The target was a T9SS type A sorting domain-containing protein from Bacteroidota, possibly a single domain of it.

Target sequence: MVKLKDKDKEEKARIDLEAVPNPTEYFTNVIVSFDYSKGTATLYDLSGRTISRTEIKGEKTIPVDLTNLPTGIYVVEIKTDTETGGVKVIKK

Starting nanobody, numbered sequentially along the chain: QVQLQESGGGLVQAGGSLRLSCAASGSISRLGFMGWYRQAPGKEREQVAGINEFGGATYADSVKGRFTISRDNDTVYLQMNSLKPEDTAVYYCAASYAVFAYDEGEYDYWGQGTQVTVSS

Computed backbone of the complex, before any changes:
């Protein structure tokens, strides 16, 4: 089989993330256990609305502020060149 | 290589219901966002609905209240109620590793499509 197209497309992967504290009243730290050079951290509500988006540049601990948000379920996405992950965050 | 297989299309009278399914196979990573696009003859393809692994769902205004998306692991379902002739289209399953996907370019995989025809 001819190797399909672009090696980079087949290396795209989904990763597991951790957020602590979770649940939270104010903020959570998303833990990125892998090396990366740049990407984005995006906070979504469950309807898909972007609440915040921040550039990240290799940080292993990414604070996400939920202080002024209603009680509910939110999702943080970490997206880099090669990897994407999401984690549910419960705001109290 | 991830493959998406749609099923459940067909012919139905206006006011009727259909349930579409899309199963993903071959993925080594769990897909983040899965959803449905549709394309009617002579029209541009449009987003219908999508859902992520956390239950976050989006709907086009034209189907809100009539269609319900749901998901079990990497299989996604679209319950289509109160169907109208305007819903006639080829329905495509699509999937992304992202948590939400809004534009066609954000989707990593596409199915071949299933025809839905709604007659008067």

All structures and binding effects here were computed, and would need experiments to confirm them.

Trial 1 made L31R/Y102R in the binder. L31 in CDR1 had only grazed target R14, and Y102 in CDR3 had hydrogen-bonded to the backbone of target G48. The pair was predicted to outperform the starting design and became the parent sequence. R102 kept the G48 bond. R31 formed a salt bridge with target D16 and took over the backbone bond to R14 from binder S29. Pairing with that acidic residue probably helped, though the edits were not tested separately.

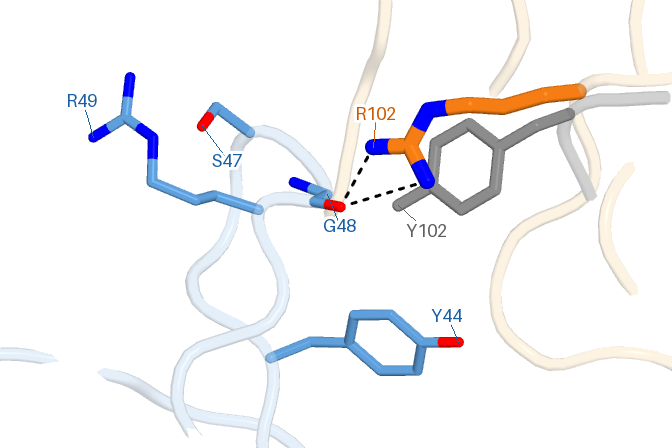
Y102R near target Y44, S47, G48 and R49, with the old side chain gray, the new one orange and target residues blue. Throughout, dashed lines are the polar contacts of just the one model drawn; the discussion ignores those that don't recur across predictions.

Trial 2 made R102T, replacing the arginine bonded to target G48. The edit appeared inconsequential for predicted binding, and the parent sequence stayed. T102 found no lasting contact, suggesting that the bond contributed little.

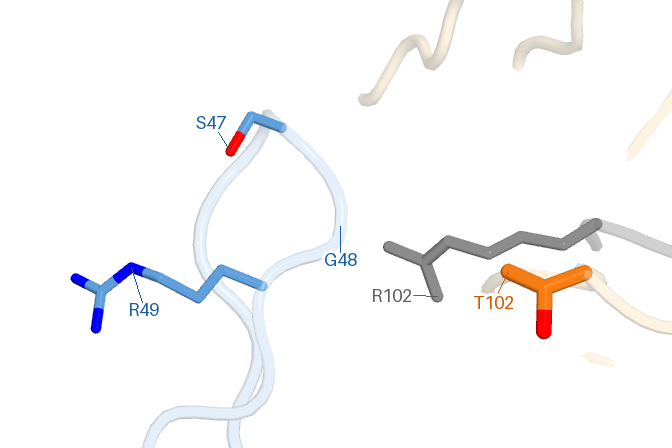
R102T near target S47, G48 and R49.

Trial 3 made G56W/F100S. G56 in CDR2 had brushed target L46, while F100 in CDR3 had rested against target Y44 and the L46–G48 loop. With both edits, the binder was expected to bind far less tightly. No reliable pose emerged. Crowding by tryptophan or loss of the phenyl ring could each have been responsible.

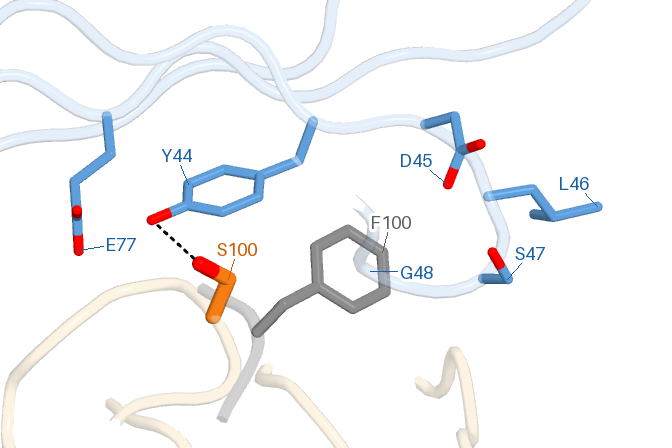
F100S near target Y44, the D45–G48 loop and E77.

Trial 4 made E53Y in CDR2, where the glutamate had formed a salt bridge with target R14. The variant showed a large loss in predicted affinity and could not be placed with confidence. Tyrosine is bulkier and uncharged, so R14 presumably lost a needed partner.

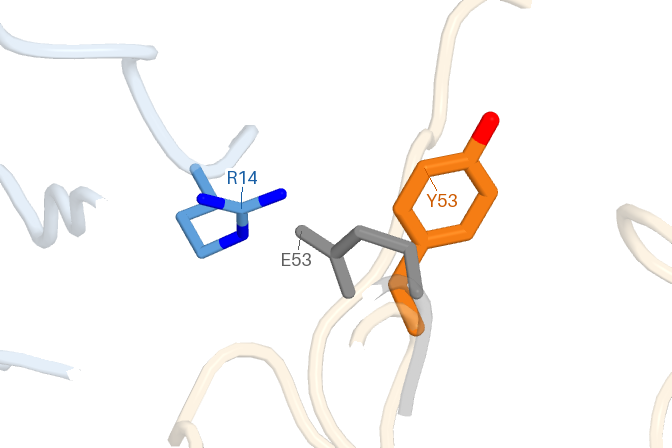
E53Y beside target R14.

Trial 5 made Y97D/F100L in CDR3. Y97 had lain against target K12 and A13, its backbone bonded to R14, and F100 had covered target Y44 and L46–G48. Predicted binding went down sharply, with no dependable pose. Both edits removed an aromatic packing surface, and their effects could not be separated.

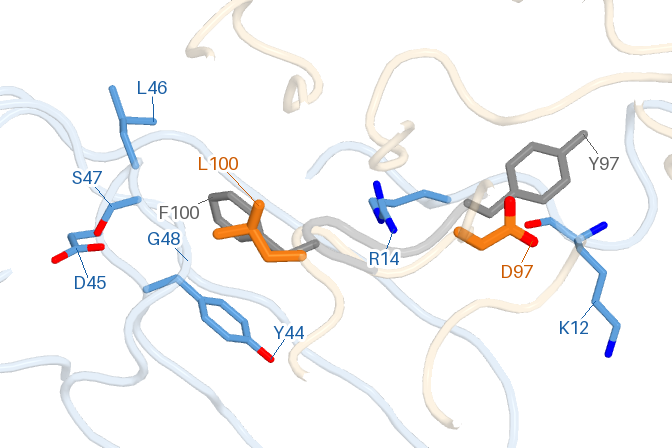
Y97D/F100L near target K12, R14, Y44 and the D45–G48 loop.

Trial 6 made R31L/Y97F. R31 had engaged target R14 and D16, and Y97 had contacted target K12, A13 and R14. The pair was predicted to underperform the parent sequence. F97 still packed against K12 and R14, but L31 held no stable contact. Losing the D16 salt bridge was a plausible cause, although F97 also lacked the backbone bond to R14.

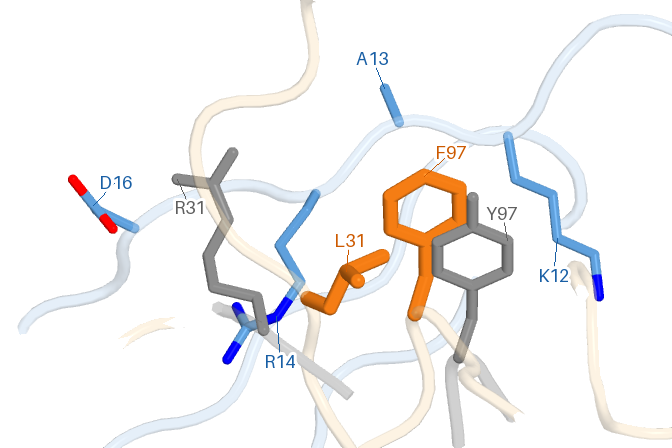
R31L/Y97F near target K12, A13, R14 and D16.

Trial 7 made E53D, shortening the acid paired with target R14. The edit appeared detrimental to predicted binding. D53 kept the salt bridge but sat near the like charge of target D16, and binder Y97 lost its backbone bond to R14. Charge alone seemed insufficient, with the reach of glutamate also counting.

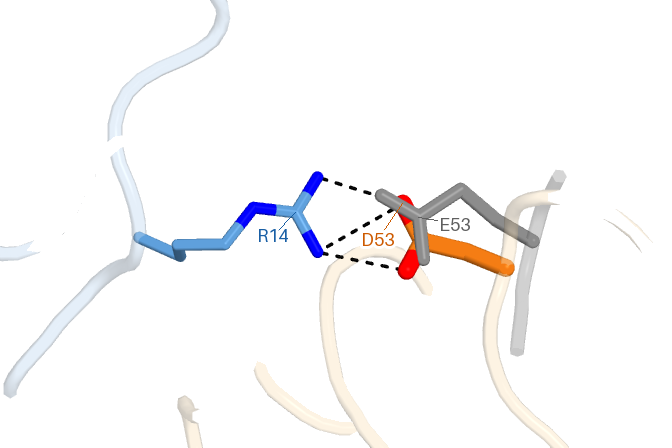
E53D beside target R14.

Trial 8 made A57P/V99I. A57 in CDR2 had shared a backbone-to-backbone hydrogen bond with target L46. V99 in CDR3 had nestled among target R14, Y44, V75 and E77, with a backbone bond to E77. With these edits, the binder was expected to bind much less tightly. The pose shifted, both bonds disappeared and I99 no longer touched Y44. Proline has no backbone NH to donate, and isoleucine may have overfilled the site, so either could have been at fault.

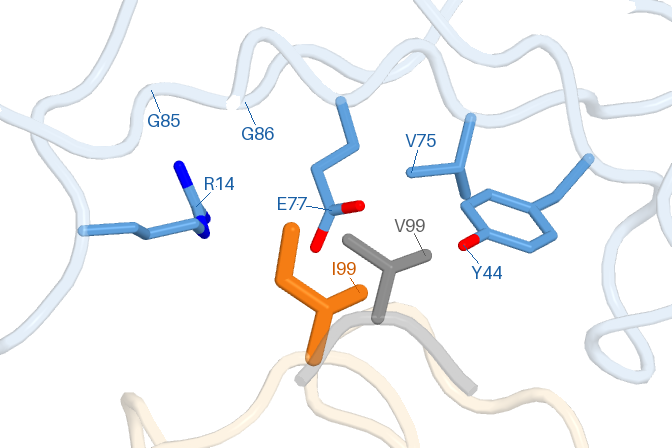
V99I among target R14, Y44, V75, E77, G85 and G86.

Trial 9 made R102S, again replacing the partner of the target G48 backbone. The variant showed essentially no change in predicted affinity and was not adopted. Like threonine, serine made no persistent contact, further evidence that this bond was dispensable.

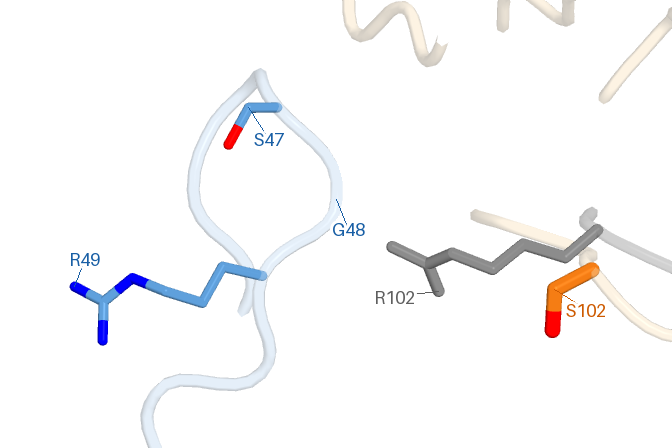
R102S near target S47, G48 and R49.

Trial 10 made F54Y/F100K. F54 in CDR2 had packed against target V75 and the G86–K88 strand, and F100 against target Y44 and L46–G48. Predicted binding fell steeply, and no trustworthy pose was found. Adding a hydroxyl at one greasy contact and a charge at the other may have made both harder to bury.

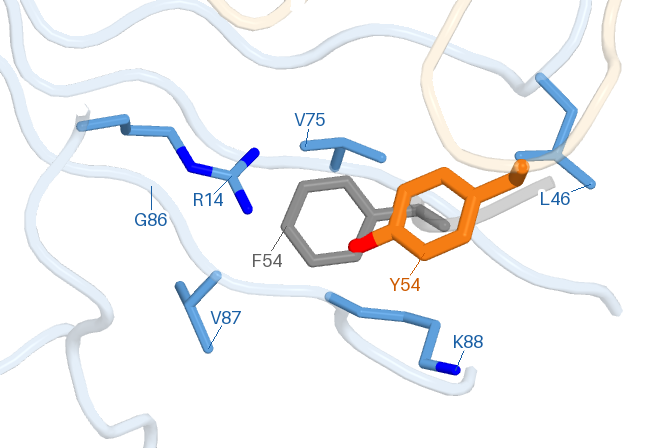
F54Y near target R14, L46, V75 and G86–K88.

Trial 11 made T58I/A98L. T58 in CDR2 had skimmed target S47 and G48, and A98 in CDR3 had made slight contact with target R14 and E77. The pair was predicted to outperform the parent sequence and replaced it. I58 remained peripheral, whereas L98 packed against target K79 and bonded to R14 through its backbone. Binder S27 also gained a bond to the target K12 backbone. The contacts pointed to leucine meeting the nonpolar stem of K79, though no variant isolated that edit.

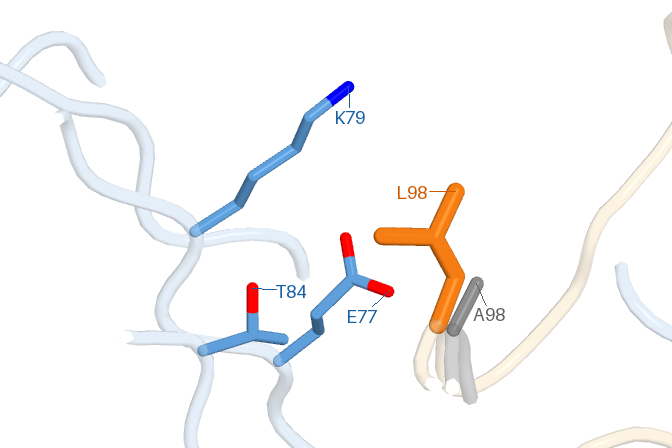
A98L near target E77, K79 and T84.

Trial 12 made F54W/L98W. F54 had lain on target V75, V87 and K88, while L98 had contacted target K79 and R14. The edits appeared strongly detrimental to predicted binding. W54 kept its neighbors and added R14, and W98 still touched K79 but lost the backbone bond to R14. One or both indoles may have been too large, though the modest contact changes did not explain so large a drop.

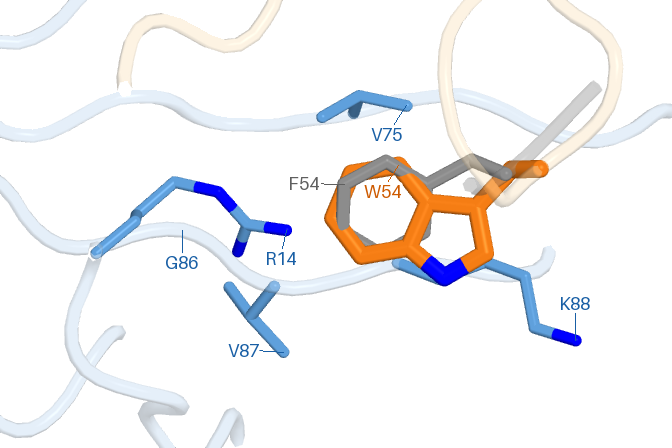
F54W near target R14, V75 and G86–K88.

Trial 13 made F100H, changing the ring that sat on target Y44, S47 and G48. With this edit, the binder was expected to bind far less tightly, and the model settled on no clear pose. Histidine is aromatic but smaller and more polar, so the patch seemed to need a large nonpolar ring, consistent with the earlier serine, leucine and lysine variants.

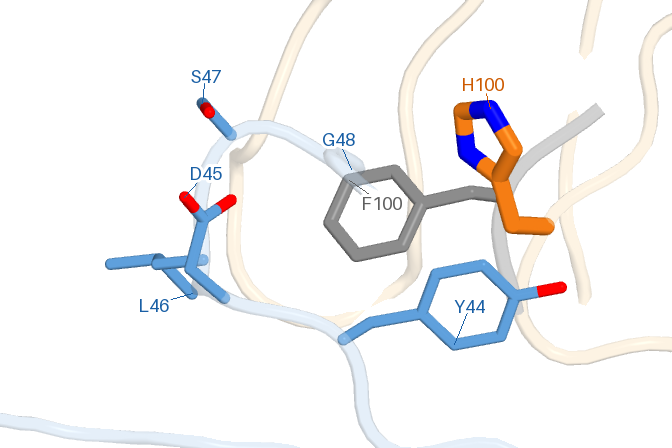
F100H near target Y44 and the D45–G48 loop.

Trial 14 made G56N at the glycine that lightly touched target L46. The variant showed a large loss in predicted affinity. N56 packed against L46 and CDR3 gained contacts, but in CDR1 the bond from S27 to target K12 and the salt bridge from R31 to target D16 were lost. A side chain here may have nudged the binder out of position, which would also fit the tryptophan variant.

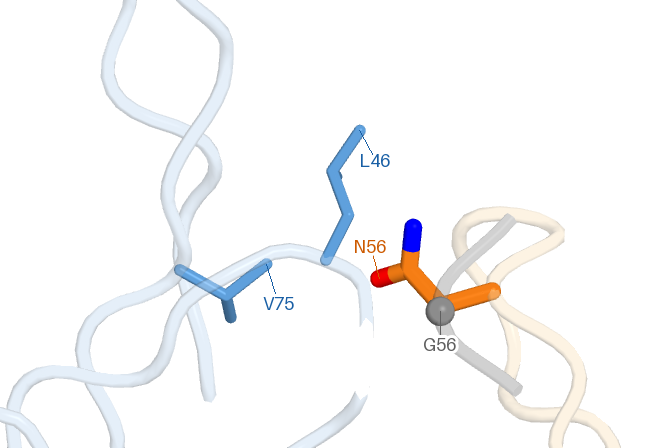
G56N near target L46 and V75.

Trial 15 made G55S/L98D. G55 in CDR2 had been at the edge of target L46, and L98 had met target K79 and R14. Predicted binding went down a long way, leaving no credible pose. Aspartate would have traded nonpolar packing for a charge near target E77, and serine may have strained the glycine-rich turn, but neither was tested alone.

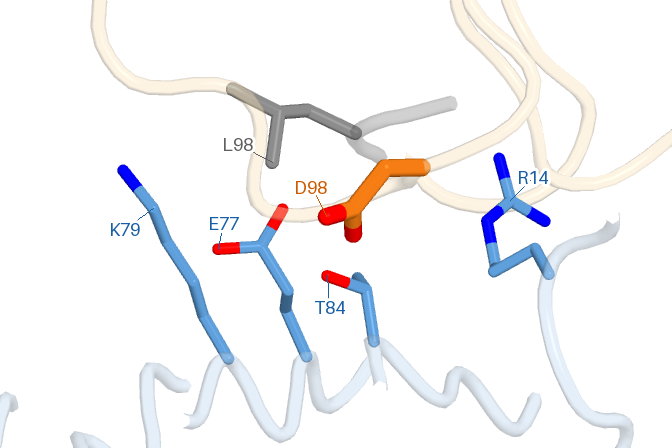
L98D, laid onto the earlier design's pose, near target R14, E77, K79 and T84.

Trial 16 made F54L, replacing the ring on target V75, V87 and K88. The variant was predicted to underperform the parent sequence by a wide margin. L54 touched R14 and V75 but no longer reached V87 or K88, and binder residues 97 and 98 lost their backbone bonds to R14. Hydrophobicity alone was apparently not enough, and the flat phenyl ring may have steadied the wider interface.

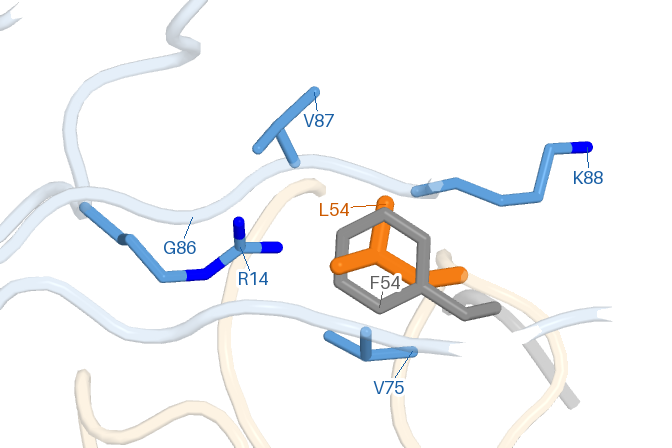
F54L near target R14, V75 and G86–K88.

Trial 17 made G32E in CDR1, where the glycine had scarcely contacted target R14. The edit appeared detrimental to predicted binding. E32 bonded to the backbone of target G86, but binder R31 switched from target D16 to E11, and S27 lost its bond to target K12. The new bond probably did not repay the disturbance to CDR1.

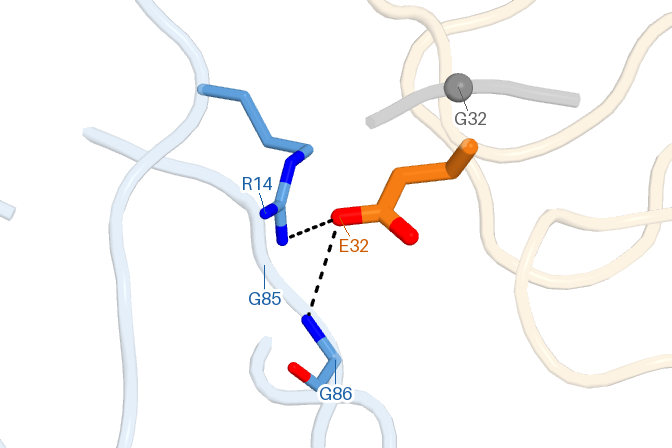
G32E near target R14, G85 and G86.

Trial 18 made Y97I. The tyrosine had packed against target K12 and A13, bonding to the K12 backbone and, through its own backbone, to R14. With this edit, the binder was expected to bind more tightly, and it became the parent sequence. I97 gave up the K12 bond but kept the rest and reached target T84, while binder R31, L98 and D108 gained contacts with target R14, E77 and K12, respectively. The compact, branched side chain likely let its neighbors settle closer.

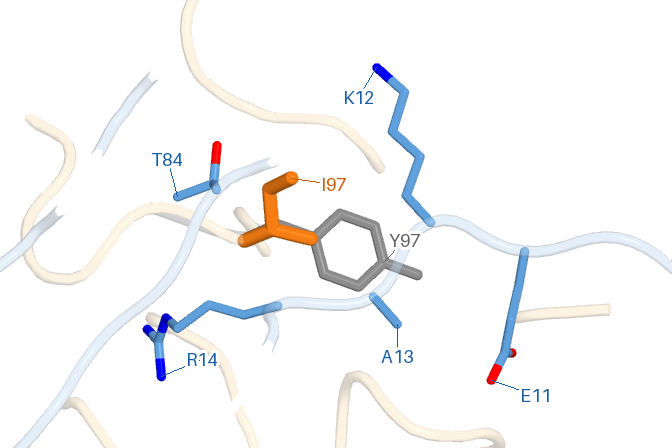
Y97I near target E11–R14 and T84.

Trial 19 made Y109L in CDR3, where the tyrosine had leaned on target K12 and hydrogen-bonded to its backbone. The variant showed a large loss in predicted affinity, with no convincing pose. Leucine offers neither the ring nor the hydroxyl, and either may have helped hold that target loop.

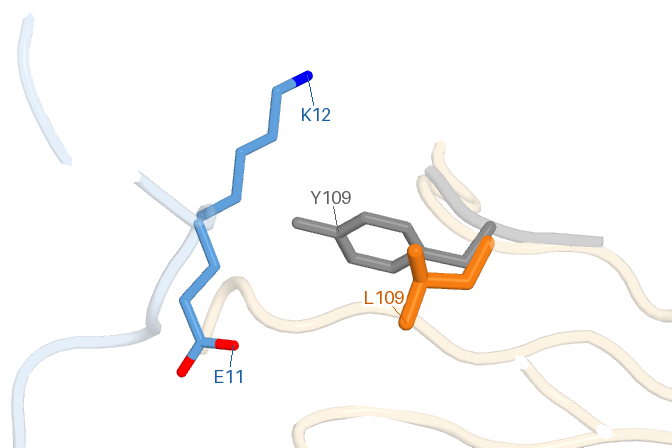
Y109L, laid onto the earlier design's pose, near target E11 and K12.

The best design carried L31R/T58I/Y97I/A98L/Y102R and was predicted to bind far better than the start, with a confidently modelled interface.

Final sequence: QVQLQESGGGLVQAGGSLRLSCAASGSISRRGFMGWYRQAPGKEREQVAGINEFGGAIYADSVKGRFTISRDNDTVYLQMNSLKPEDTAVYYCAASILVFARDEGEYDYWGQGTQVTVSS

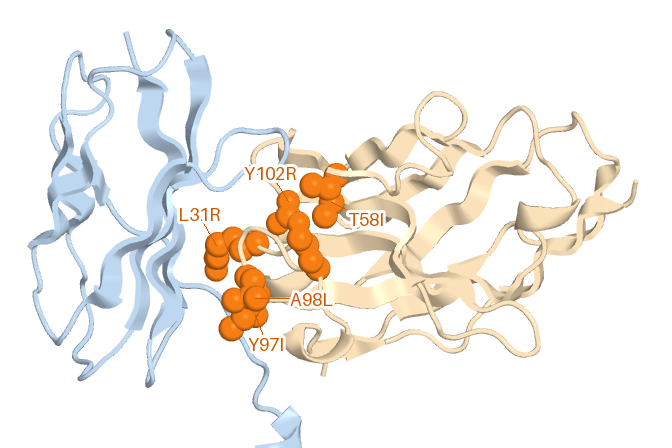
The final complex, with the target pale blue, the binder pale orange and side chains that differ from the start as orange spheres.

Against this target, the predictions favored two phenylalanines on the binder, F54 on target V75 and K88, and F100 on target Y44 and the L46–G48 loop. They also favored complementary charges, with binder E53 reaching target R14 and binder R31 paired with target D16. In CDR3, aliphatic I97, L98 and V99 combined packing with backbone bonds to target R14 and E77, while Y109 and D108 held target K12. The best design also retained the backbone bond from binder A57 to target L46.

Binder position 102 was tolerant. The predictions argued against replacing either phenylalanine or Y109, shortening or neutralizing E53, and adding side chains at G32 or G56. Proline at 57, serine at 55, isoleucine at 99, aspartate at 97 or 98 and tryptophan at 98 were also suspect, though each was seen only alongside another edit.